# Designing an antibody Fv against a DUF4189 domain-containing protein

The target was a DUF4189 domain-containing protein from Alphaproteobacteria: MKTFVRVLATASLLVAAGTMAQAQCINKAGKGTGGNDDSAKFQAWEAVLQGTDWGMWGAWMASSQTVGVAPGYKVSNVKQRCSAGGALGRECIIQAKLCK

The starting Fv, with heavy (HC) and light (LC) chains each numbered sequentially, was: VH: EVQLVESGGGLVQPGGSLRLSCAASGFTFSDYDMHWVRQAPGKGLEWVASIDFELGKKSYADSVKGRFTISADTSKNTAYLQMNSLRAEDTAVYYCAREGDDDDDDNNLAPYLAYWGQGTLVTVSS VL: DIQMTQSPSSLSASVGDRVTITCRASQSIDNYLAWYQQKPGKAPKLLIYSASNLQSGVPSRFSGSRSGTDFTLTISSLQPEDFATYYCQQYYSNPWTFGQGTKVEIK

Predicted complex (target, then binder):
């Protein structure tokens, strides 16, 4: 499932410059647990950020703390799933592609 | 159902150009990254190019940088590969491919390159 | 760039044999590893994603595993339709690289 960023994709395709064609990207997943899906997703997103760049995680903690936001990176392909499980009753996995 | 159909392959002389098309159907085109992968006769698979519609970003294998351009027309659900300054080593079957769906029922993360077209042959020869 | 090294390059086996193909990444790729099957004249077909997850519709005799940067595709009991070339691919970071392939032939 794509995020709200999808609404902007069509305009962005026309702006691509040749130099931006060389984006460096990685895929990352993170797993979290919580008493509800929102808290499990928060922890899952923290794991994504920490697994990518600890400094970025620190910047995120000091700013929005919004799931799906990665300071200094562009985020796409956000996929998430949640199920019963984990130490607190809910378990979520979030995968995303992070590019700079 | 997801369908990918490549076209535009053919015989071309070294230094020539071709444009490949990948007509897509059965999904919301701009929701998924699109890729080109090639396979020289009797050889393995080589990733060529990708386009990320959400970010408007393109990436290329070193072997084709500066010569190939990936693009798309989202109103036509079609991806393209413009190939310029073709060389004999560019001879291959060219596949377009799309990543897998988010599978909410199985809670699976989408796999890479789950859907492939049939391929289109490009032959670069004198 | 992440290099994917498959072994063996080819193997001969009989129907009913257990077949193991390995793939080594030149650096950590977490579980971002896929296995594909390709028959002559056909497009590749996804078998395994995320190192060990079986794609829908793929027979259960196929399985995948990971130990560090070493990945294994196993066919528990080879069938006539399994004679093909198999590729691993990392999708951790671009460039998205494939192994060189392993051809499985009838003995």

All structures, and all gains or losses in binding, were computed rather than measured.

## Variant 1

With LC p.Ser93Ala and p.Asn94Ile, the modelled interface improved, and this variant became the parent. The starting Fv had no reliable placement on the target. Now, in CDR-L3, Ala93 rested against target Ile26, while Ile94 packed on target Cys25 and hydrogen-bonded to it backbone to backbone. Nonpolar side chains probably suited this hydrophobic stretch of strand, though neither edit was tested alone.

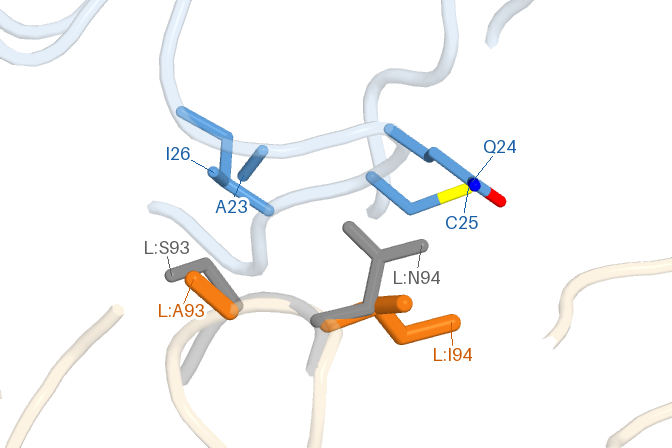
LC p.Ser93Ala and p.Asn94Ile near target Cys25 and Ile26, with old side chains gray, new ones orange and target residues blue. Throughout, dashed lines are the polar contacts of just the one model drawn; the discussion ignores those that don't recur across predictions.

## Variant 2

LC p.Tyr32Gly with p.Tyr92Gln was expected to reduce affinity sharply. In the parent, both tyrosines lay against target Asn27. Tyr32 also hydrogen-bonded to target Gln95, while Tyr92 paired with the Asn27 backbone and packed against and hydrogen-bonded to target Lys28. Removing both rings presumably cost too much contact surface, and no dependable binding mode remained.

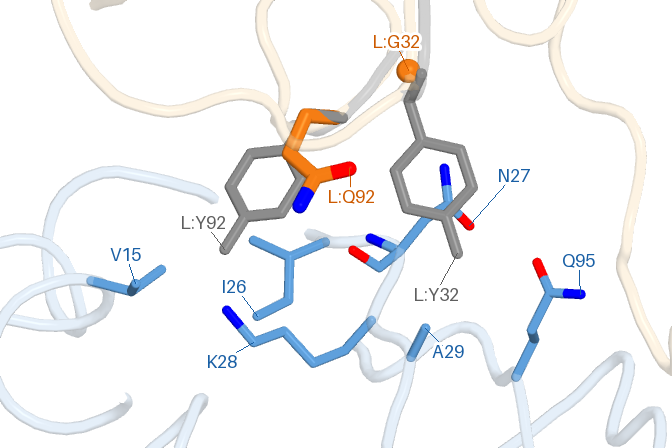
LC p.Tyr32Gly and p.Tyr92Gln with target Asn27, Lys28 and Gln95.

## Variant 3

LC p.Asp30Asn was predicted to give a much weaker binder. Asp30, in CDR-L1, had only grazed target Lys28 and Ala29, yet the variant could not be placed reliably. Asparagine keeps the shape but removes the charge, so attraction to Lys28 may have mattered more than that light contact suggested.

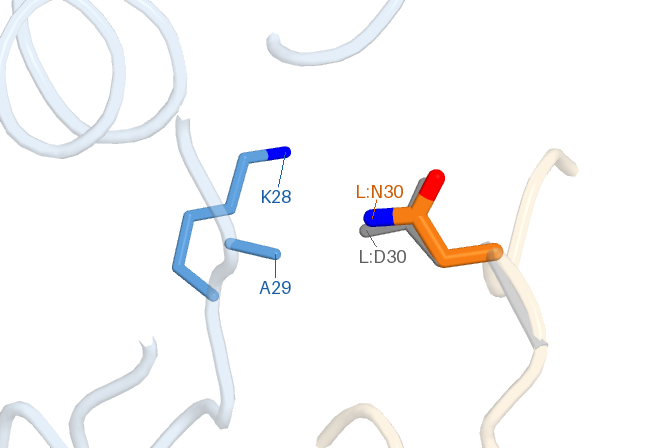
LC p.Asp30Asn beside target Lys28 and Ala29.

## Variant 4

HC p.Gly100Gln was expected to enhance affinity and was carried forward. Neither residue held a steady contact with the target, but the surroundings shifted. HC Leu109 moved from target Asn27 and Asn77 to Lys79 and Ile93, HC Asp52 settled against target Lys97, and HC Asn108 lost its hydrogen bond to target Gln95. Replacing a flexible glycine may have reshaped CDR-H3.

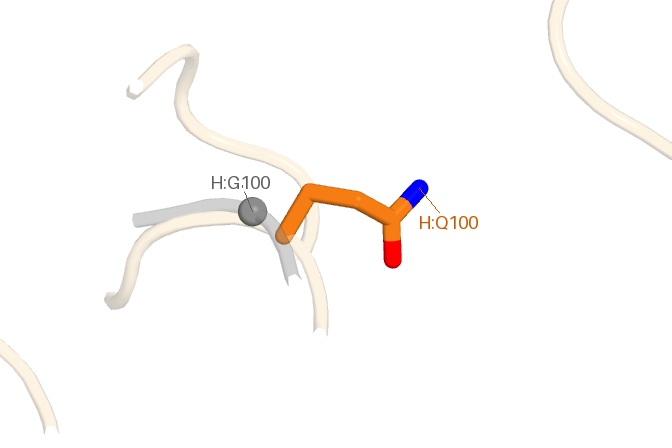
HC p.Gly100Gln, with no target residue close enough to be drawn.

## Variant 5

After LC p.Tyr32Arg, the modelled interface deteriorated severely. Tyr32 had packed on target Asn27, Lys28 and Gln95, hydrogen-bonding to Gln95 and to the backbone of Lys28 and Ala29. With arginine, no convincing complex emerged. A flexible, positive side chain was probably a poor substitute for a flat ring beside a lysine.

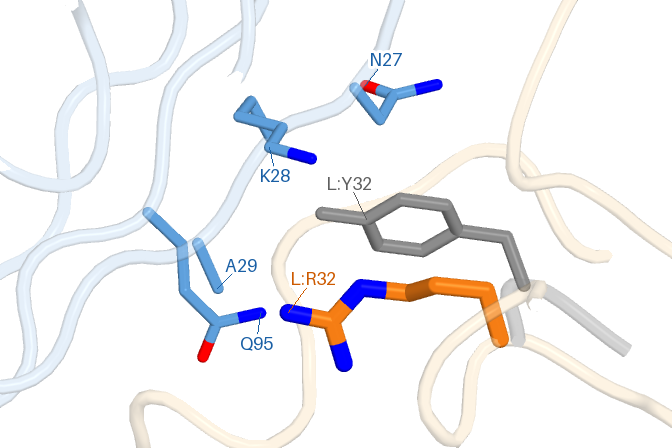
LC p.Tyr32Arg among target Asn27, Lys28, Ala29 and Gln95.

## Variant 6

Combining HC p.Asp33Tyr and p.Leu109Asp was expected to make a far weaker binder. Asp33 had formed a salt bridge with target Lys97, and Leu109 had lain across target Lys79, Gln80, Arg81, Ile93 and Gln95. The variant had no settled orientation. Losing the ion pair, putting a carboxylate where leucine had packed, or both could have been responsible.

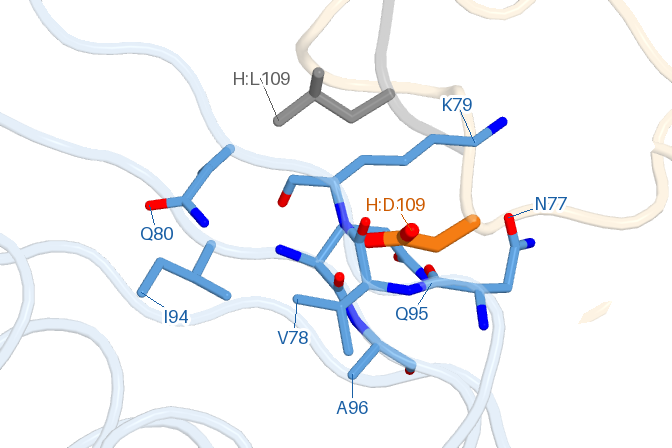
HC p.Leu109Asp near target Lys79, Gln80 and Gln95.

## Variant 7

HC p.Leu55Gln with LC p.Tyr32Arg brought a large predicted loss of affinity. Leu55, in CDR-H2, had packed on target Lys74, Ser76 and Cys99, and Tyr32 had held the region around target Asn27. The complex could no longer be modelled with confidence, but Arg32 had done that alone, so the effect of Gln55 remained unknown.

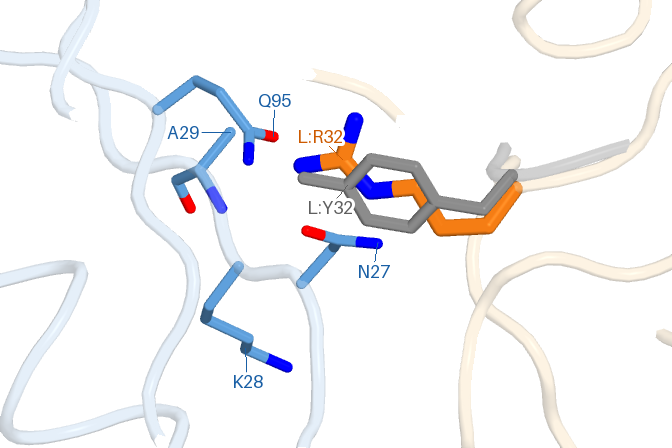
LC p.Tyr32Arg with target Asn27, Lys28, Ala29 and Gln95.

## Variant 8

The edit HC p.Glu99Gly made the modelled interface deteriorate markedly. Glu99 had merely brushed target Asn77 and Lys79, too little to explain why the placement became unreliable. Its charge may have complemented Lys79, or glycine may have loosened the base of CDR-H3.

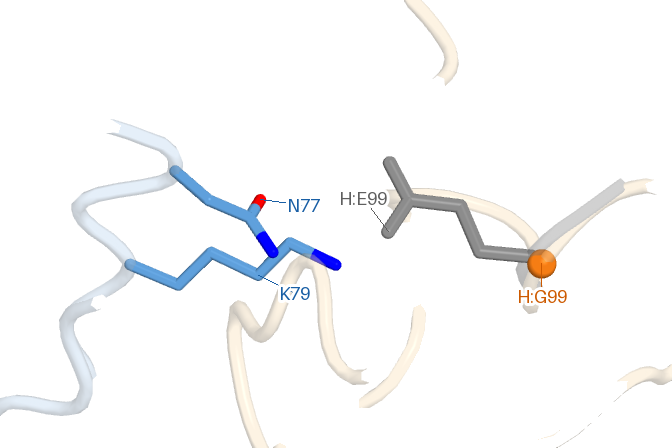
HC p.Glu99Gly near target Asn77 and Lys79.

## Variant 9

HC p.Asn107Glu left predicted affinity essentially unchanged, and the parent was kept. Asn107 had been in marginal contact with target Arg81, and glutamate found no steady partner. An opposite charge near the arginine was apparently not enough to form a salt bridge.

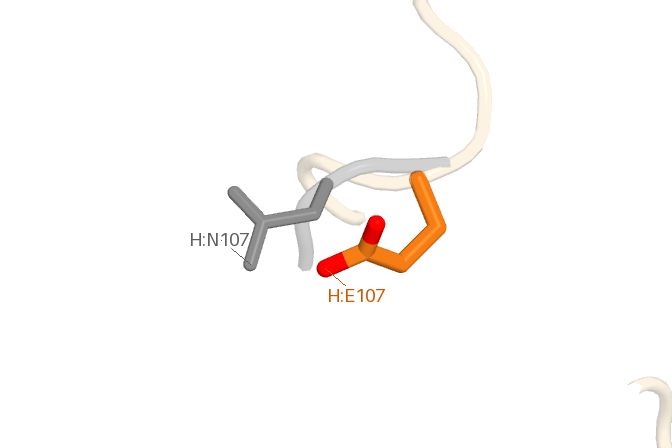
HC p.Asn107Glu, with no target residue within drawing range.

## Variant 10

With LC p.Ala93Asp and p.Ile94Thr, the Fv was expected to be a much weaker binder. Ala93 had lightly touched target Cys25 and Ile26, while Ile94 had packed on target Gln24 and Cys25 and paired with the Cys25 backbone. As with the starting serine and asparagine, this polar pair gave no trustworthy complex, supporting a preference for nonpolar residues at one or both positions.

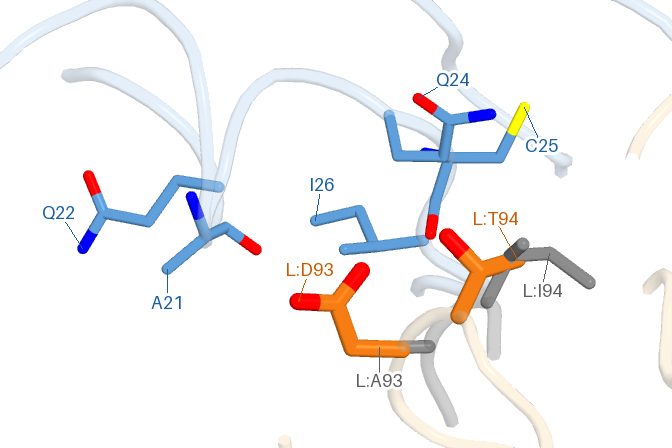
LC p.Ala93Asp and p.Ile94Thr alongside target Gln24, Cys25 and Ile26.

## Variant 11

The modelled interface held steady with HC p.Asn107Tyr and LC p.Asp30Glu, and neither edit was retained. Tyr107, like asparagine, only skimmed target Arg81. Glu30 preserved the salt bridge that Asp30 made with target Lys28 in this parent and added packing against it, while LC Tyr92 gained a hydrogen bond to the same lysine. Set beside the Asn30 result, this suggested that charge mattered more than length at LC 30.

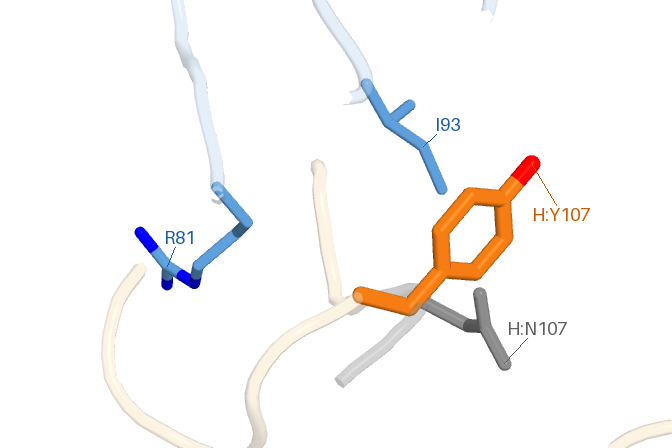
HC p.Asn107Tyr near target Arg81 and Ile93.

## Variant 12

Together, HC p.Asn107Gln and p.Ala110Asp were expected to enhance affinity, and both passed into the new parent. Where asparagine had grazed target Arg81, Gln107 packed against it and accepted a hydrogen bond through its own backbone. Asp110, like alanine, scarcely reached target Gln95. Elsewhere, HC Asp33 gained a hydrogen bond to target Asn77 and LC Tyr92 packed on target Lys28, although HC Asp102 lost a salt bridge with target Lys79. The closer fit at Arg81 may have helped, but the edits' contributions could not be separated.

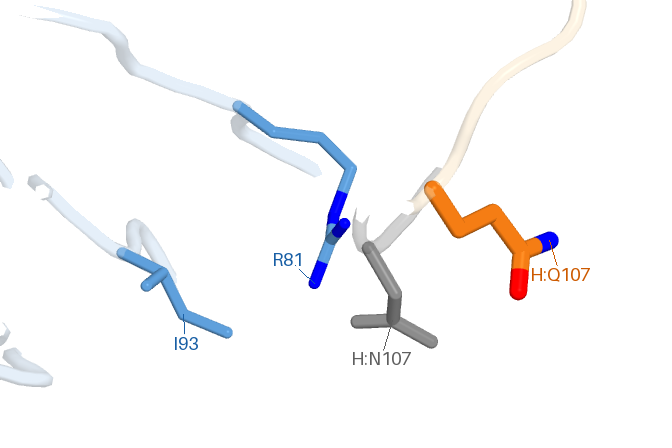
HC p.Asn107Gln near target Arg81 and Ile93.

## Variant 13

HC p.Asp33His with LC p.Gln27Phe was predicted to weaken binding greatly. Asp33 had hydrogen-bonded to target Asn77 and formed a salt bridge with Lys97, whereas LC Gln27 had no lasting contact. Losing the carboxylate was the likelier reason that no reliable complex formed, as in variant 6, although Asp33 was never changed alone.

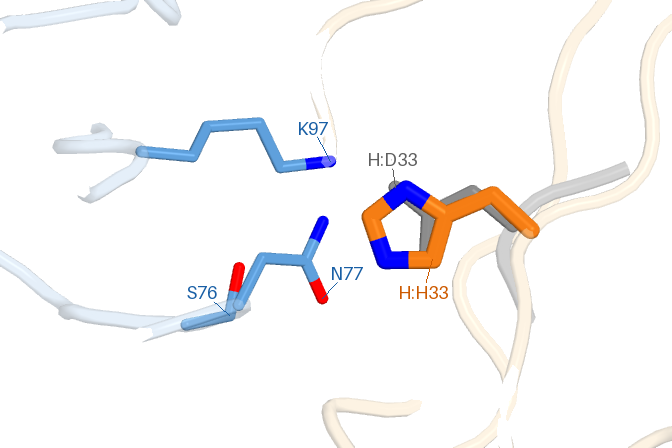
HC p.Asp33His near target Ser76, Asn77 and Lys97.

## Variant 14

HC p.Ile51Val and p.Asp102Gln gave what was expected to be a stronger binder, which became the parent. Position 51 had no steady target contact before or after. Asp102 had none in the previous parent either, but Gln102 packed on target Lys79 and hydrogen-bonded to the backbone of Gln80. Its longer reach and amide donor offered a plausible explanation, though an indirect effect of Val51 could not be excluded.

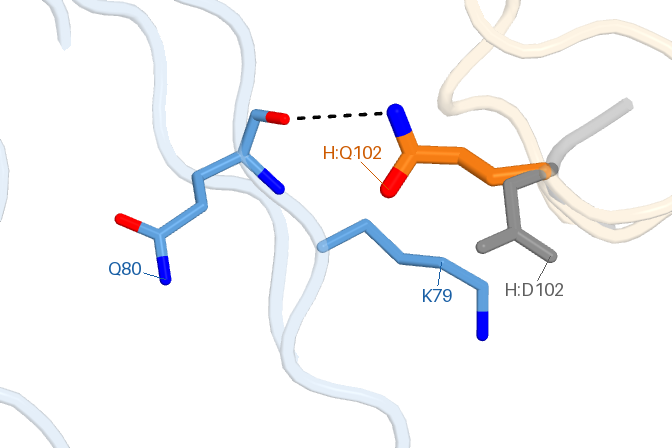
HC p.Asp102Gln beside target Lys79 and Gln80.

## Variant 15

With HC p.Gln107Lys and LC p.Tyr91Ile, the modelled interface deteriorated substantially. The backbones of Gln107 and Tyr91 had hydrogen-bonded to target Arg81 and Asn27, respectively. The Fv now bound in a different orientation, with Lys107 packing on target Val78 and pairing with its backbone, and Ile91 making no steady contact. Repulsion from Arg81 or loss of the aromatic ring might have driven the shift.

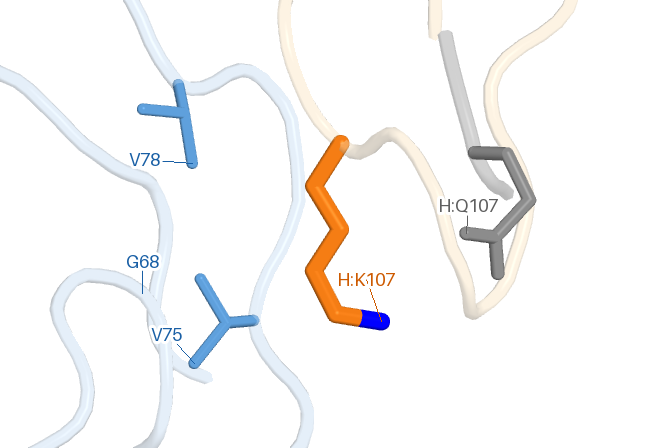
HC p.Gln107Lys with target Gly68, Val75 and Val78.

## Variant 16

LC p.Tyr92Asn with p.Ile94Leu was expected to reduce affinity heavily. Tyr92 had covered target Ile26, Asn27 and Lys28, Ile94 had packed on Cys25, and both had made backbone hydrogen bonds with that strand. The variant could not be positioned confidently. Losing the ring seemed the larger disturbance, but isoleucine's strand-favoring branched shape may also have mattered.

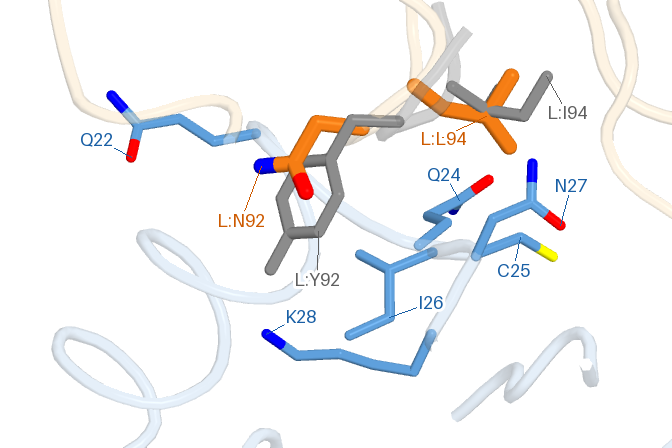
LC p.Tyr92Asn and p.Ile94Leu along target Cys25, Ile26, Asn27 and Lys28.

## The best design and what the target wants

Variant 14 was best overall, with a confidently modelled interface far better than the start. It carried HC p.Ile51Val, p.Gly100Gln, p.Asp102Gln, p.Asn107Gln and p.Ala110Asp, plus LC p.Ser93Ala and p.Asn94Ile.

Its sequence was: VH: EVQLVESGGGLVQPGGSLRLSCAASGFTFSDYDMHWVRQAPGKGLEWVASVDFELGKKSYADSVKGRFTISADTSKNTAYLQMNSLRAEDTAVYYCAREQDQDDDDQNLDPYLAYWGQGTLVTVSS VL: DIQMTQSPSSLSASVGDRVTITCRASQSIDNYLAWYQQKPGKAPKLLIYSASNLQSGVPSRFSGSRSGTDFTLTISSLQPEDFATYYCQQYYAIPWTFGQGTKVEIK

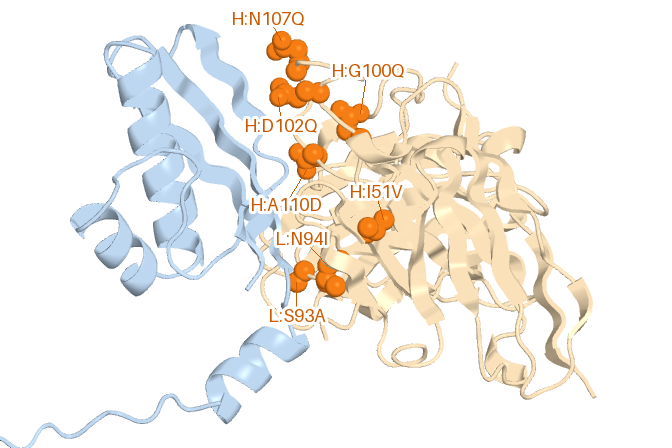
The final complex, with the target pale blue, the binder pale orange and side chains that differ from the start as orange spheres.

The predictions favored a light chain paired with the target strand from Cys25 to Asn27, with a small nonpolar residue at LC 93, isoleucine at LC 94 and tyrosines at LC 32, 91 and 92. They also favored acidic partners for the target's lysines: LC Asp30 or Glu30 for Lys28, HC Asp33 and Asp52 for Lys97, and HC Asp101 for Lys79, with HC Glu99 retained. HC Leu55 and Leu109 supplied hydrophobic packing, while glutamines at HC 100, 102 and 107 accompanied predicted gains. Several of these preferences rested on paired edits or contacts alone.

The clearest edits to avoid were removing the charge at LC 30, placing arginine at LC 32 and placing glycine at HC 99. Paired edits also argued against polar residues at LC 93 and 94, and against giving up LC Tyr92 or HC Asp33.